# A three-helix minibinder on a DinB-like domain

The binder covered a broad, mostly helical surface of a DinB-like domain-containing protein from an unclassified Armatimonadota bacterium. Helices near the two ends of the target chain supplied most of this surface, with loops along its rim. The binder was a 64-residue miniprotein of three helices.

Target sequence: MTEDIFEALSHSPRIVERMLRVFPTDRLDDKIPVADFSPRQAVAMLADAEQVILDRIRAAHNKPGTIMEWYDAESRKDEHHFDDKNVFHEAEVFESRRQMTLAYLRGLSPADFDKEIQFTGREAFTIGEYLSLVLAHDIEFIGHLSTFLATEVATVS

Starting binder: SIFIKFLKKAEELIDKISSGTLTEEDIKEFQELWKEVRIKLFSKFSPKFQKIISKILSKFFKID

This is the structural model for those sequences.
């Protein structure tokens, strides 16, 4: 695993938090035009998914061969009431959970990143590959939120 | 790395929004960098995993 992925993962929560500080509160429940969620739902999902991410990494490390269920964002949105969340609290939860994930990863040996996370009916990912997926997820959230903020909210010169 | 560059560009965008200096070129540069990052990320996966990753991301975001 490259150090740049690890470093990038460490920056995501700060960027989300900074984005929220400039976001108008009356736009937090608007659907982002090219996505099927609002800013509130996005931040709540980042916080919720991060606990699942850490649990999967721990399982692959401690109990190789454990088969897990895929994360279903739509069912979790309903079960965990994303629309009722305080976005700044959720951003703090995301940051705290990401720090726990990174702390756990720093304790792994290089060989541990080749251990696999297995899913019912899907291809397995090594922990290393899974981190690239987590980064892709972060980048898409930040890309969509930043674009929405820049094009739909901000005044452009 | 391109990932760090993208994240720093996002922060720069936020700074310009806050200071009232955001331009159309800033948005274009950000979106072009984001496209480049997507290509780099997809190249890290085998073709089979790329298809799986694309489906996962399109469930949360519309991906062109």

All structures and effects on binding described here were computational predictions, not measurements. Each step made one or more substitutions in the parent sequence, the best binder up to that point, and was judged against it.

## The first helix and the far end of the third

Step 1 was Ala10→Ser, and no effect on affinity was predicted. The alanine, in the binder's first helix, only grazed target Ile15, Ile142 and Ser146, and serine did the same. The added hydroxyl found no evident partner, and the parent sequence stood.

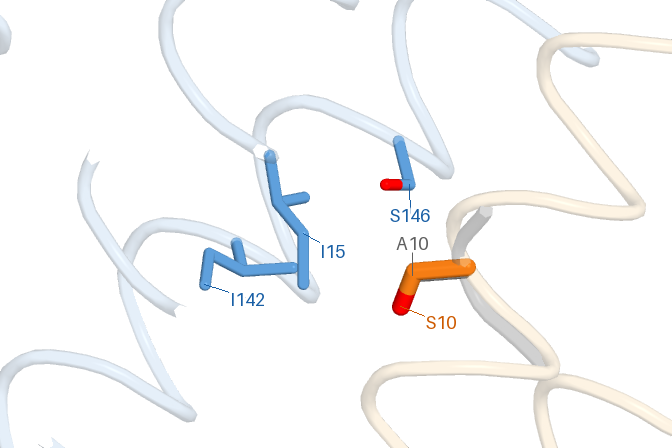
Ala10→Ser beside target Ile15, Ile142 and Ser146, with the old side chain gray, the new one orange and target residues blue. Only one of the repeated predictions is pictured each time, with dashes for its possible hydrogen bonds; the discussion ignores those that don't recur across predictions.

Step 2 combined Leu13→Arg, Lys44→Arg and Phe60→Gln, and the predicted outcome was no real change in binding. Arg13 hydrogen-bonded to the backbone of target Ser146, where leucine had simply rested, and Arg44 formed a salt bridge with target Asp4. In the third helix, Gln60 kept the phenylalanine's contact with target Met45, lost target Ala73 and hydrogen-bonded to target His137. Burying polar groups costs them their water, which may have offset the new bonds.

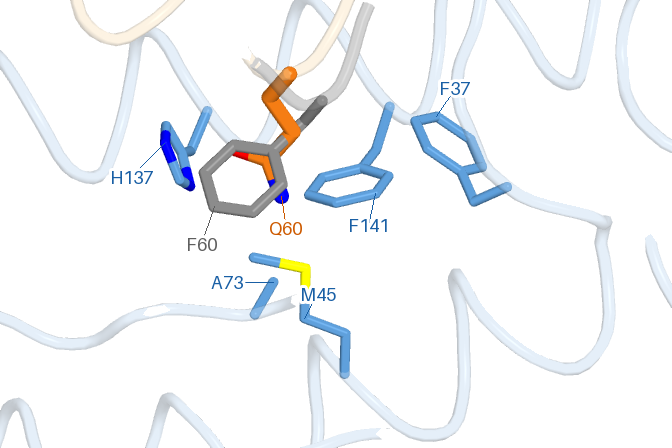
Phe60→Gln among target Phe37, Met45, Ala73, His137 and Phe141.

Step 3 was Phe60→Tyr alone, and the variant's modelled affinity rose above the parent's. Phenylalanine had lain against target Met45 and Ala73; tyrosine kept both and also reached target Phe37, His137 and Phe141. A ring with a polar tip probably suited this largely hydrophobic pocket, with its histidine, better than the plain ring or the slimmer glutamine. The variant became the parent sequence.

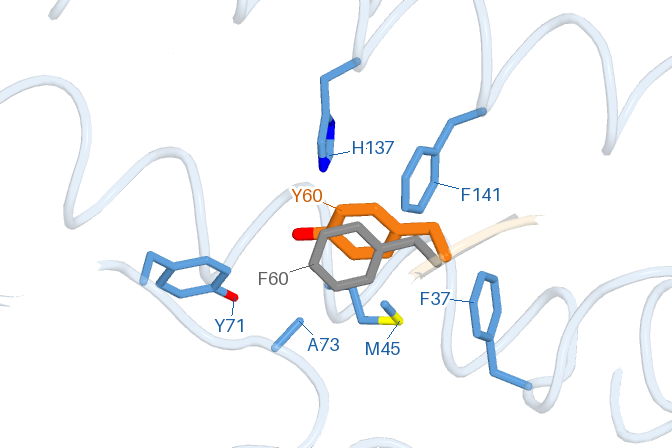
Phe60→Tyr with target Phe37, Met45, Tyr71, Ala73, His137 and Phe141.

Step 4 brought Glu11→Ile, Phe45→Asn and Phe49→Met, and the predicted effect on affinity was beneficial. Ile11 gave up salt bridges to target Arg14 and Arg18 and lay against target Ile15 and Arg18. In the loop before the third helix, Phe45 had leaned on target Glu129 and Ser132, whereas asparagine hydrogen-bonded to that serine. Met49 kept its predecessor's contacts with target Phe125 and Glu129. Two rings may have been too greasy or bulky for this partly polar edge, but the step could not apportion credit. All three substitutions were carried forward.

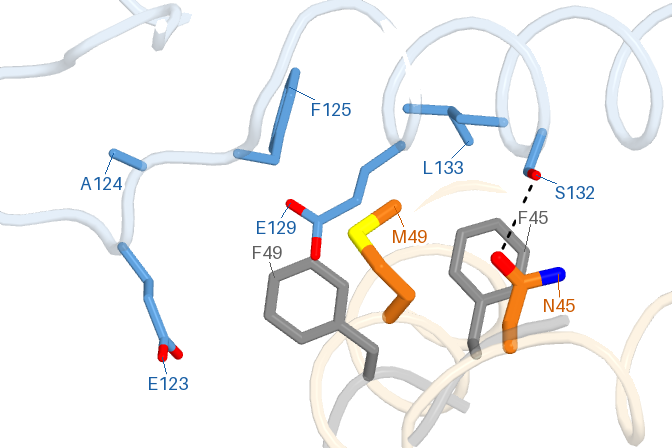
Phe49→Met and Phe45→Asn near target Phe125, Glu129, Ser132 and Leu133.

## The long target helix and its flanking loops

Step 5 made Ile17→Val, Lys40→Phe and Lys55→Glu, with no real change in binding as the computed outcome. Val17 kept target Leu149 and exchanged target Ala150 for Val22 and Ala154. Phe40 merely brushed target Met1, where lysine had had no steady partner. Glu55 turned a like-charge encounter with target Arg122 into a salt bridge, although such pairs are often worth little near solvent. The parent was retained.

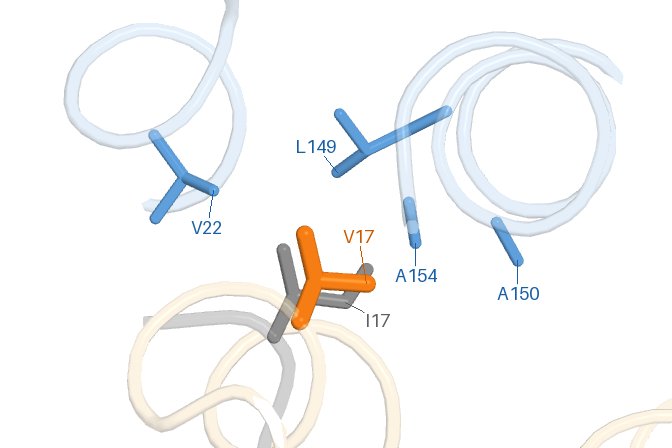
Ile17→Val beside target Val22, Leu149, Ala150 and Ala154.

Step 6 joined Trp34→Gln, Ile53→Ala and Lys55→Glu, and predicted affinity sank far below the parent's. The tryptophan, in the second helix, had spread over target Glu140, Gly143 and His144 and hydrogen-bonded to the glutamate. Glutamine kept only the glycine. Ala53 scarcely reached target Leu133, which isoleucine had covered, while Glu55 again paired with target Arg122. Since that charge swap had been tolerated in step 5, the two smaller side chains were the likelier culprits.

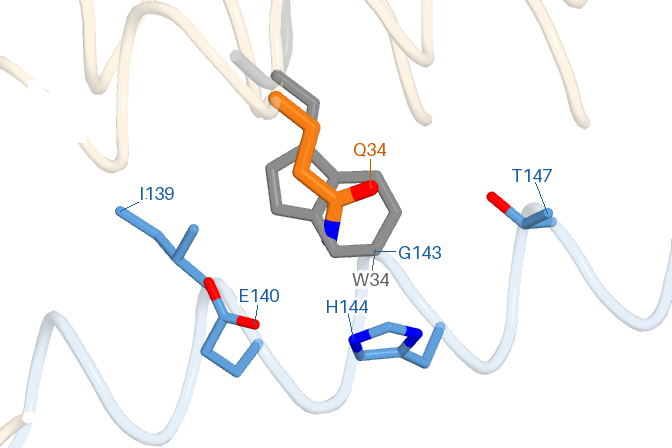
Trp34→Gln over target Ile139, Glu140, Gly143, His144 and Thr147.

Step 7 comprised Ile11→Glu, Ile17→Val and Ile52→Thr, and no effect on affinity was expected. Glu11 recovered its salt bridges with target Arg14 and Arg18. Val17 held target Leu149 but not Ala150, and Thr52 lost the isoleucine's hold on target Phe125. Either these hydrophobic contacts mattered little or the salt bridges made up for them.

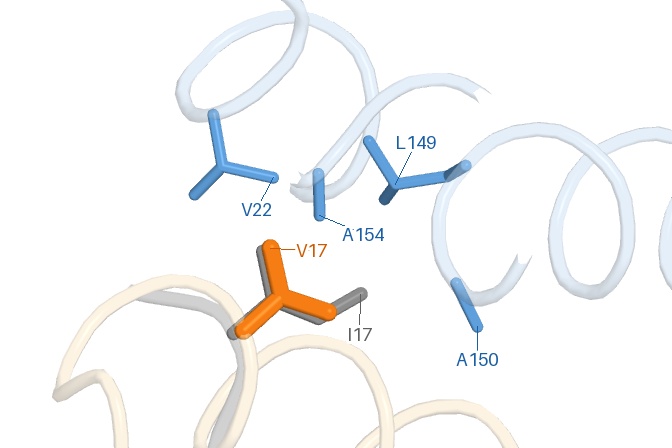
Ile17→Val near target Val22, Leu149, Ala150 and Ala154.

Step 8 introduced Ile52→Glu, Leu57→His and Phe61→Leu, and the predicted outcome was essentially unchanged binding. Glu52 stayed against target Phe125 and added Leu133, while His57 kept target Glu140 but lost Ala136. Phe61 had nestled among target Val34, Ala35, Phe37, Glu140, Phe141 and His144; leucine retained only the valine and histidine. The contacts did not explain why this cost so little.

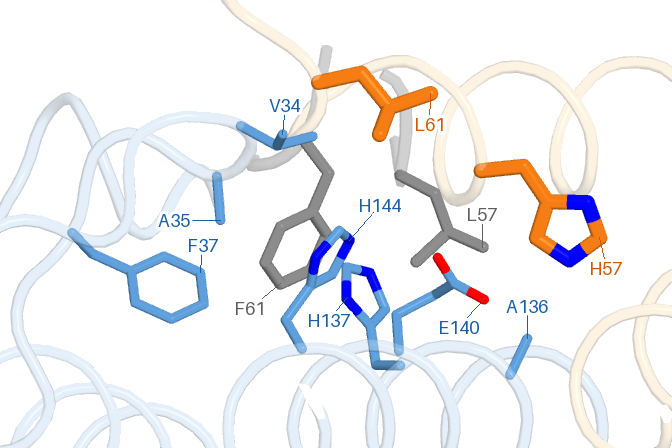
Phe61→Leu and Leu57→His with target Val34, Phe37, Ala136, Glu140 and His144.

## The second helix and its neighbors

Step 9 was Arg38→Met alone, and the variant's computed affinity fell below the parent's. Arginine had formed a salt bridge with target Glu140, whereas methionine settled against target Ile139. Binder Trp34 also lost its hydrogen bond to Glu140 and bonded to the backbone of target Ile139 instead. The glutamate, hemmed in by the binder, probably needed a positive partner, and hydrophobic contact was no substitute.

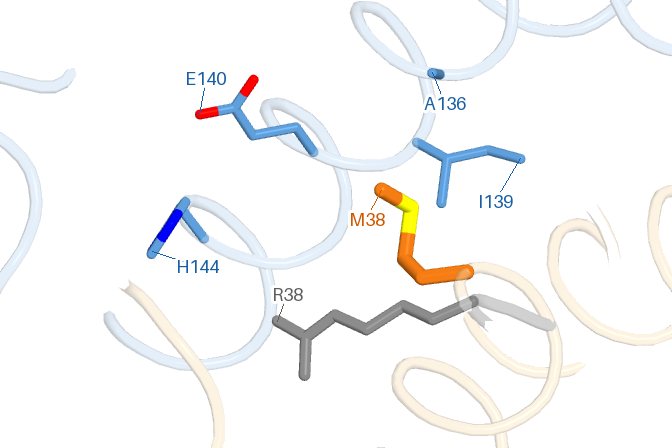
Arg38→Met beside target Ala136, Ile139, Glu140 and His144.

Step 10 made Phe6→Met, Lys59→Ala and Lys62→Arg, and the predicted effect on affinity was negligible. Met6 kept target Ile139 but let go of Ile142, and Ala59 gave up only a glancing approach to target Asp72. In the binder's tail, Arg62 preserved the lysine's salt bridge to target Asp36 and its backbone hydrogen bond to target Val34, and also lay along target Val34 and Ala35. The exchanges appeared too modest to matter.

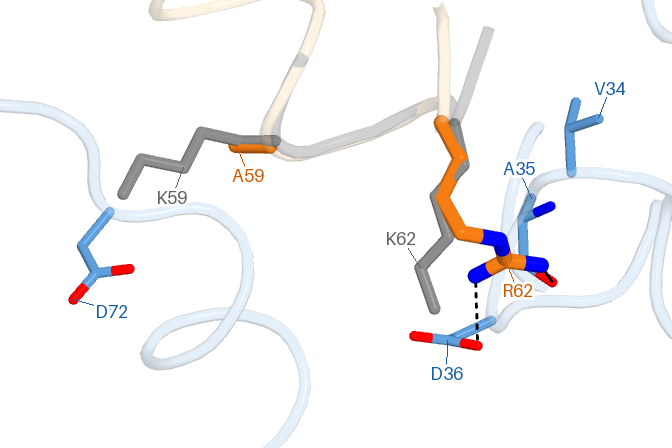
Lys62→Arg and Lys59→Ala near target Val34, Ala35, Asp36 and Asp72.

Step 11 combined Ala10→Ile, Ile27→Gln and Arg38→Ser, and the modelled outcome was a large loss of binding. Ile10 pressed against target Ile15, Met19 and Ser146. Gln27 kept target Thr151 and traded its nonpolar contact with target Ala150 for a hydrogen bond to that residue's backbone. Ser38 made no steady contact, so the bridge to target Glu140 was gone again. That likely accounted for part of the loss. Binder Phe6, Ile11 and Ile17 each shed a contact too, hinting that the bulkier residue 10 had nudged the first helix.

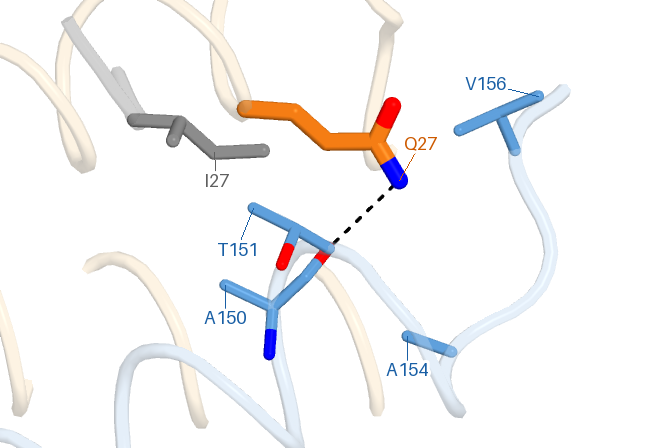
Ile27→Gln with target Ala150, Thr151, Ala154 and Val156.

Step 12 brought Leu7→Phe, Phe30→Asn and Asn45→Gln, and predicted affinity stayed level with the parent's. Phe7 kept the leucine's contacts with target Ala8, His11 and Ile15 and extended to Leu135 and Ile142. Asn30 largely vacated the ring's place over target Gly143 and Ser146, and Gln45 lost the hydrogen bond to target Ser132. Gains and losses may have cancelled. Binder Trp34 also lost its hydrogen bond to target Glu140 here, suggesting that this bond alone had not decided step 9.

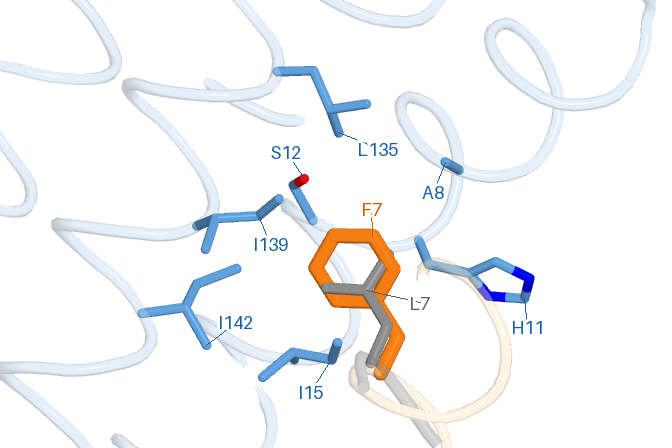
Leu7→Phe among target Ala8, His11, Ile15, Leu135 and Ile142.

## The third helix and the tail

Step 13 was Ile53→Ser alone, and the predicted effect on affinity was detrimental. Isoleucine had rested on target Leu133; serine made no steady contact, and binder Ile56 slipped off the same leucine. Alanine had also featured in a weaker prediction, in step 6, so this site seemed to need hydrophobic bulk. Because the Ile53 contact had lapsed harmlessly in step 8, the side chain may also have served to brace the third helix.

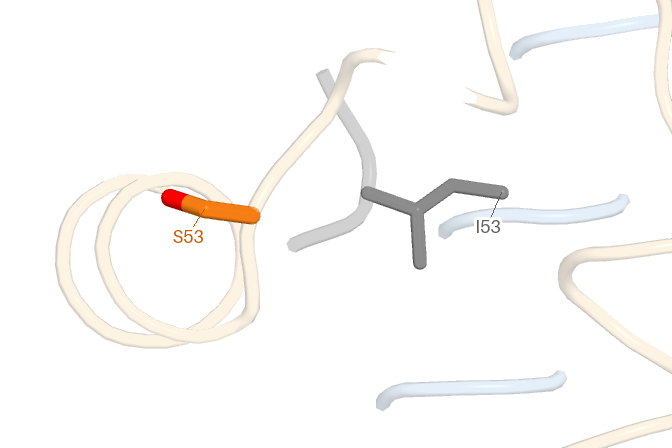
Ile53→Ser, with the old binder laid onto the new pose and no target residue close enough to be drawn.

Step 14 was Lys62→Ser, and the computed outcome was no real change in binding. The salt bridge to target Asp36 disappeared, but the backbone hydrogen bond to target Val34 survived. Lysine, arginine and serine had all preserved that bond, so the charge here appeared dispensable.

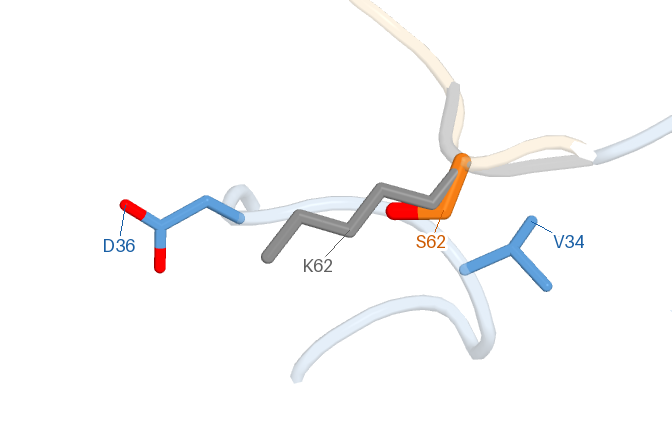
Lys62→Ser next to target Val34 and Asp36.

Step 15 was Ile52→Thr, and the variant's modelled affinity remained about that of the parent. Isoleucine had sat against target Phe125, whereas threonine only skimmed it and target Trp70. With glutamate also tolerated in step 8, position 52 seemed far less demanding than position 53.

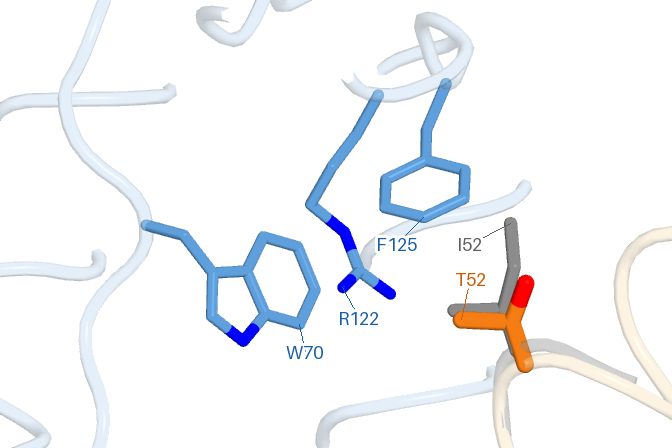
Ile52→Thr near target Trp70, Arg122 and Phe125.

## The first helix and sites across the interface

Step 16 made Phe6→Tyr, Ile11→Leu and Gly20→Ile, and no effect on affinity was predicted. Tyr6 kept the ring's contacts with target Ile139 and Ile142 and added hydrogen bonds to the backbone of target Ile139 and Gly143. Leu11 held target Arg18 but lost Ile15, and Ile20, in the binder's first loop, met target Thr155. The new hydrogen bonds brought no evident net reward, perhaps because those backbone groups were already paired within their helix.

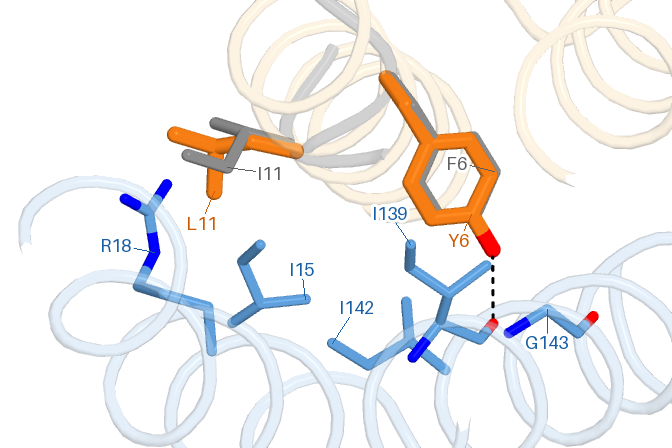
Phe6→Tyr and Ile11→Leu with target Ile15, Arg18, Ile139, Ile142 and Gly143.

Step 17 was Ile11→Glu alone, and the predicted outcome was much the same binding as before. Glutamate kept the contact with target Ile15 and restored the salt bridges to target Arg14 and Arg18. Charge pairing and nonpolar contact seemed interchangeable here. This reversal suggested that the gain in step 4 came mainly from Phe45→Asn, Phe49→Met or both.

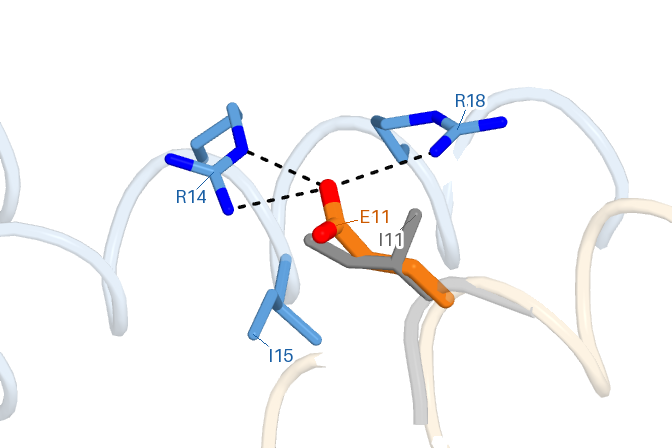
Ile11→Glu beside target Arg14, Ile15 and Arg18.

Step 18 joined Phe30→Ile, Arg38→His and Lys62→Trp, and computed affinity dropped below the parent's. Ile30 left target Gly143 and only grazed Ser146. His38 hydrogen-bonded to target Glu140, but without the arginine's salt bridge. Trp62 lost both links to target Val34 and Asp36, lying loosely near target Tyr71 and His137 instead. The lost bridge at position 38 fitted steps 9 and 11, though the displaced tail may have contributed.

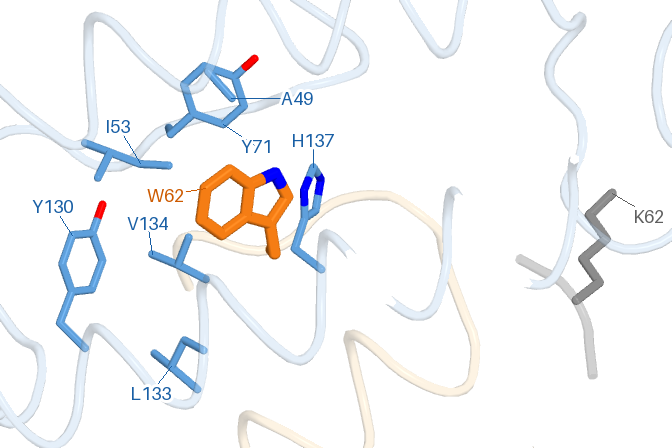
Lys62→Trp, with the old binder laid onto the new pose, near target Ala49, Ile53, Tyr71, Leu133 and His137.

## The interface as a whole

The best design was the step 4 variant, carrying Glu11→Ile, Phe45→Asn, Phe49→Met and Phe60→Tyr. It was predicted to bind better than the starting binder, and its interface was modelled with confidence.

Final binder: SIFIKFLKKAIELIDKISSGTLTEEDIKEFQELWKEVRIKLFSKNSPKMQKIISKILSKYFKID

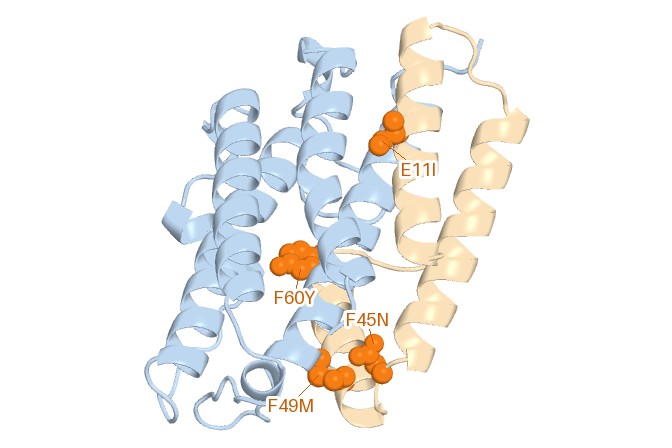
The final complex, with the target pale blue, the binder pale orange and the side chains that differ from the start as orange spheres.

The predictions favored three things most clearly: a positive arginine at binder position 38 facing target Glu140, a substantial hydrophobic side chain at 53 by target Leu133, and tyrosine at 60 in the pocket of target Phe37, Met45 and His137, where it hydrogen-bonded to the histidine in the final model. Trp34 over target Gly143 looked worth keeping, although it was never changed alone. Asn45 and Met49 together were preferred to two phenylalanines near target Glu129 and Ser132. Binder Phe3, Phe6, Leu7, Ile14 and Ile17 supplied a hydrophobic strip along the first helix, whose individual contributions were not isolated.

Binder positions 11 and 52 accepted polar or nonpolar residues, and 62 tolerated arginine or serine, both of which kept its backbone bond. The predictions argued against removing the charge at 38 or shrinking 53, and less certainly against shrinking 34, making 27 polar, or placing bulky residues at 10 or 62. Extra salt bridges and hydrogen bonds around the rim were not in themselves enough to raise predicted affinity.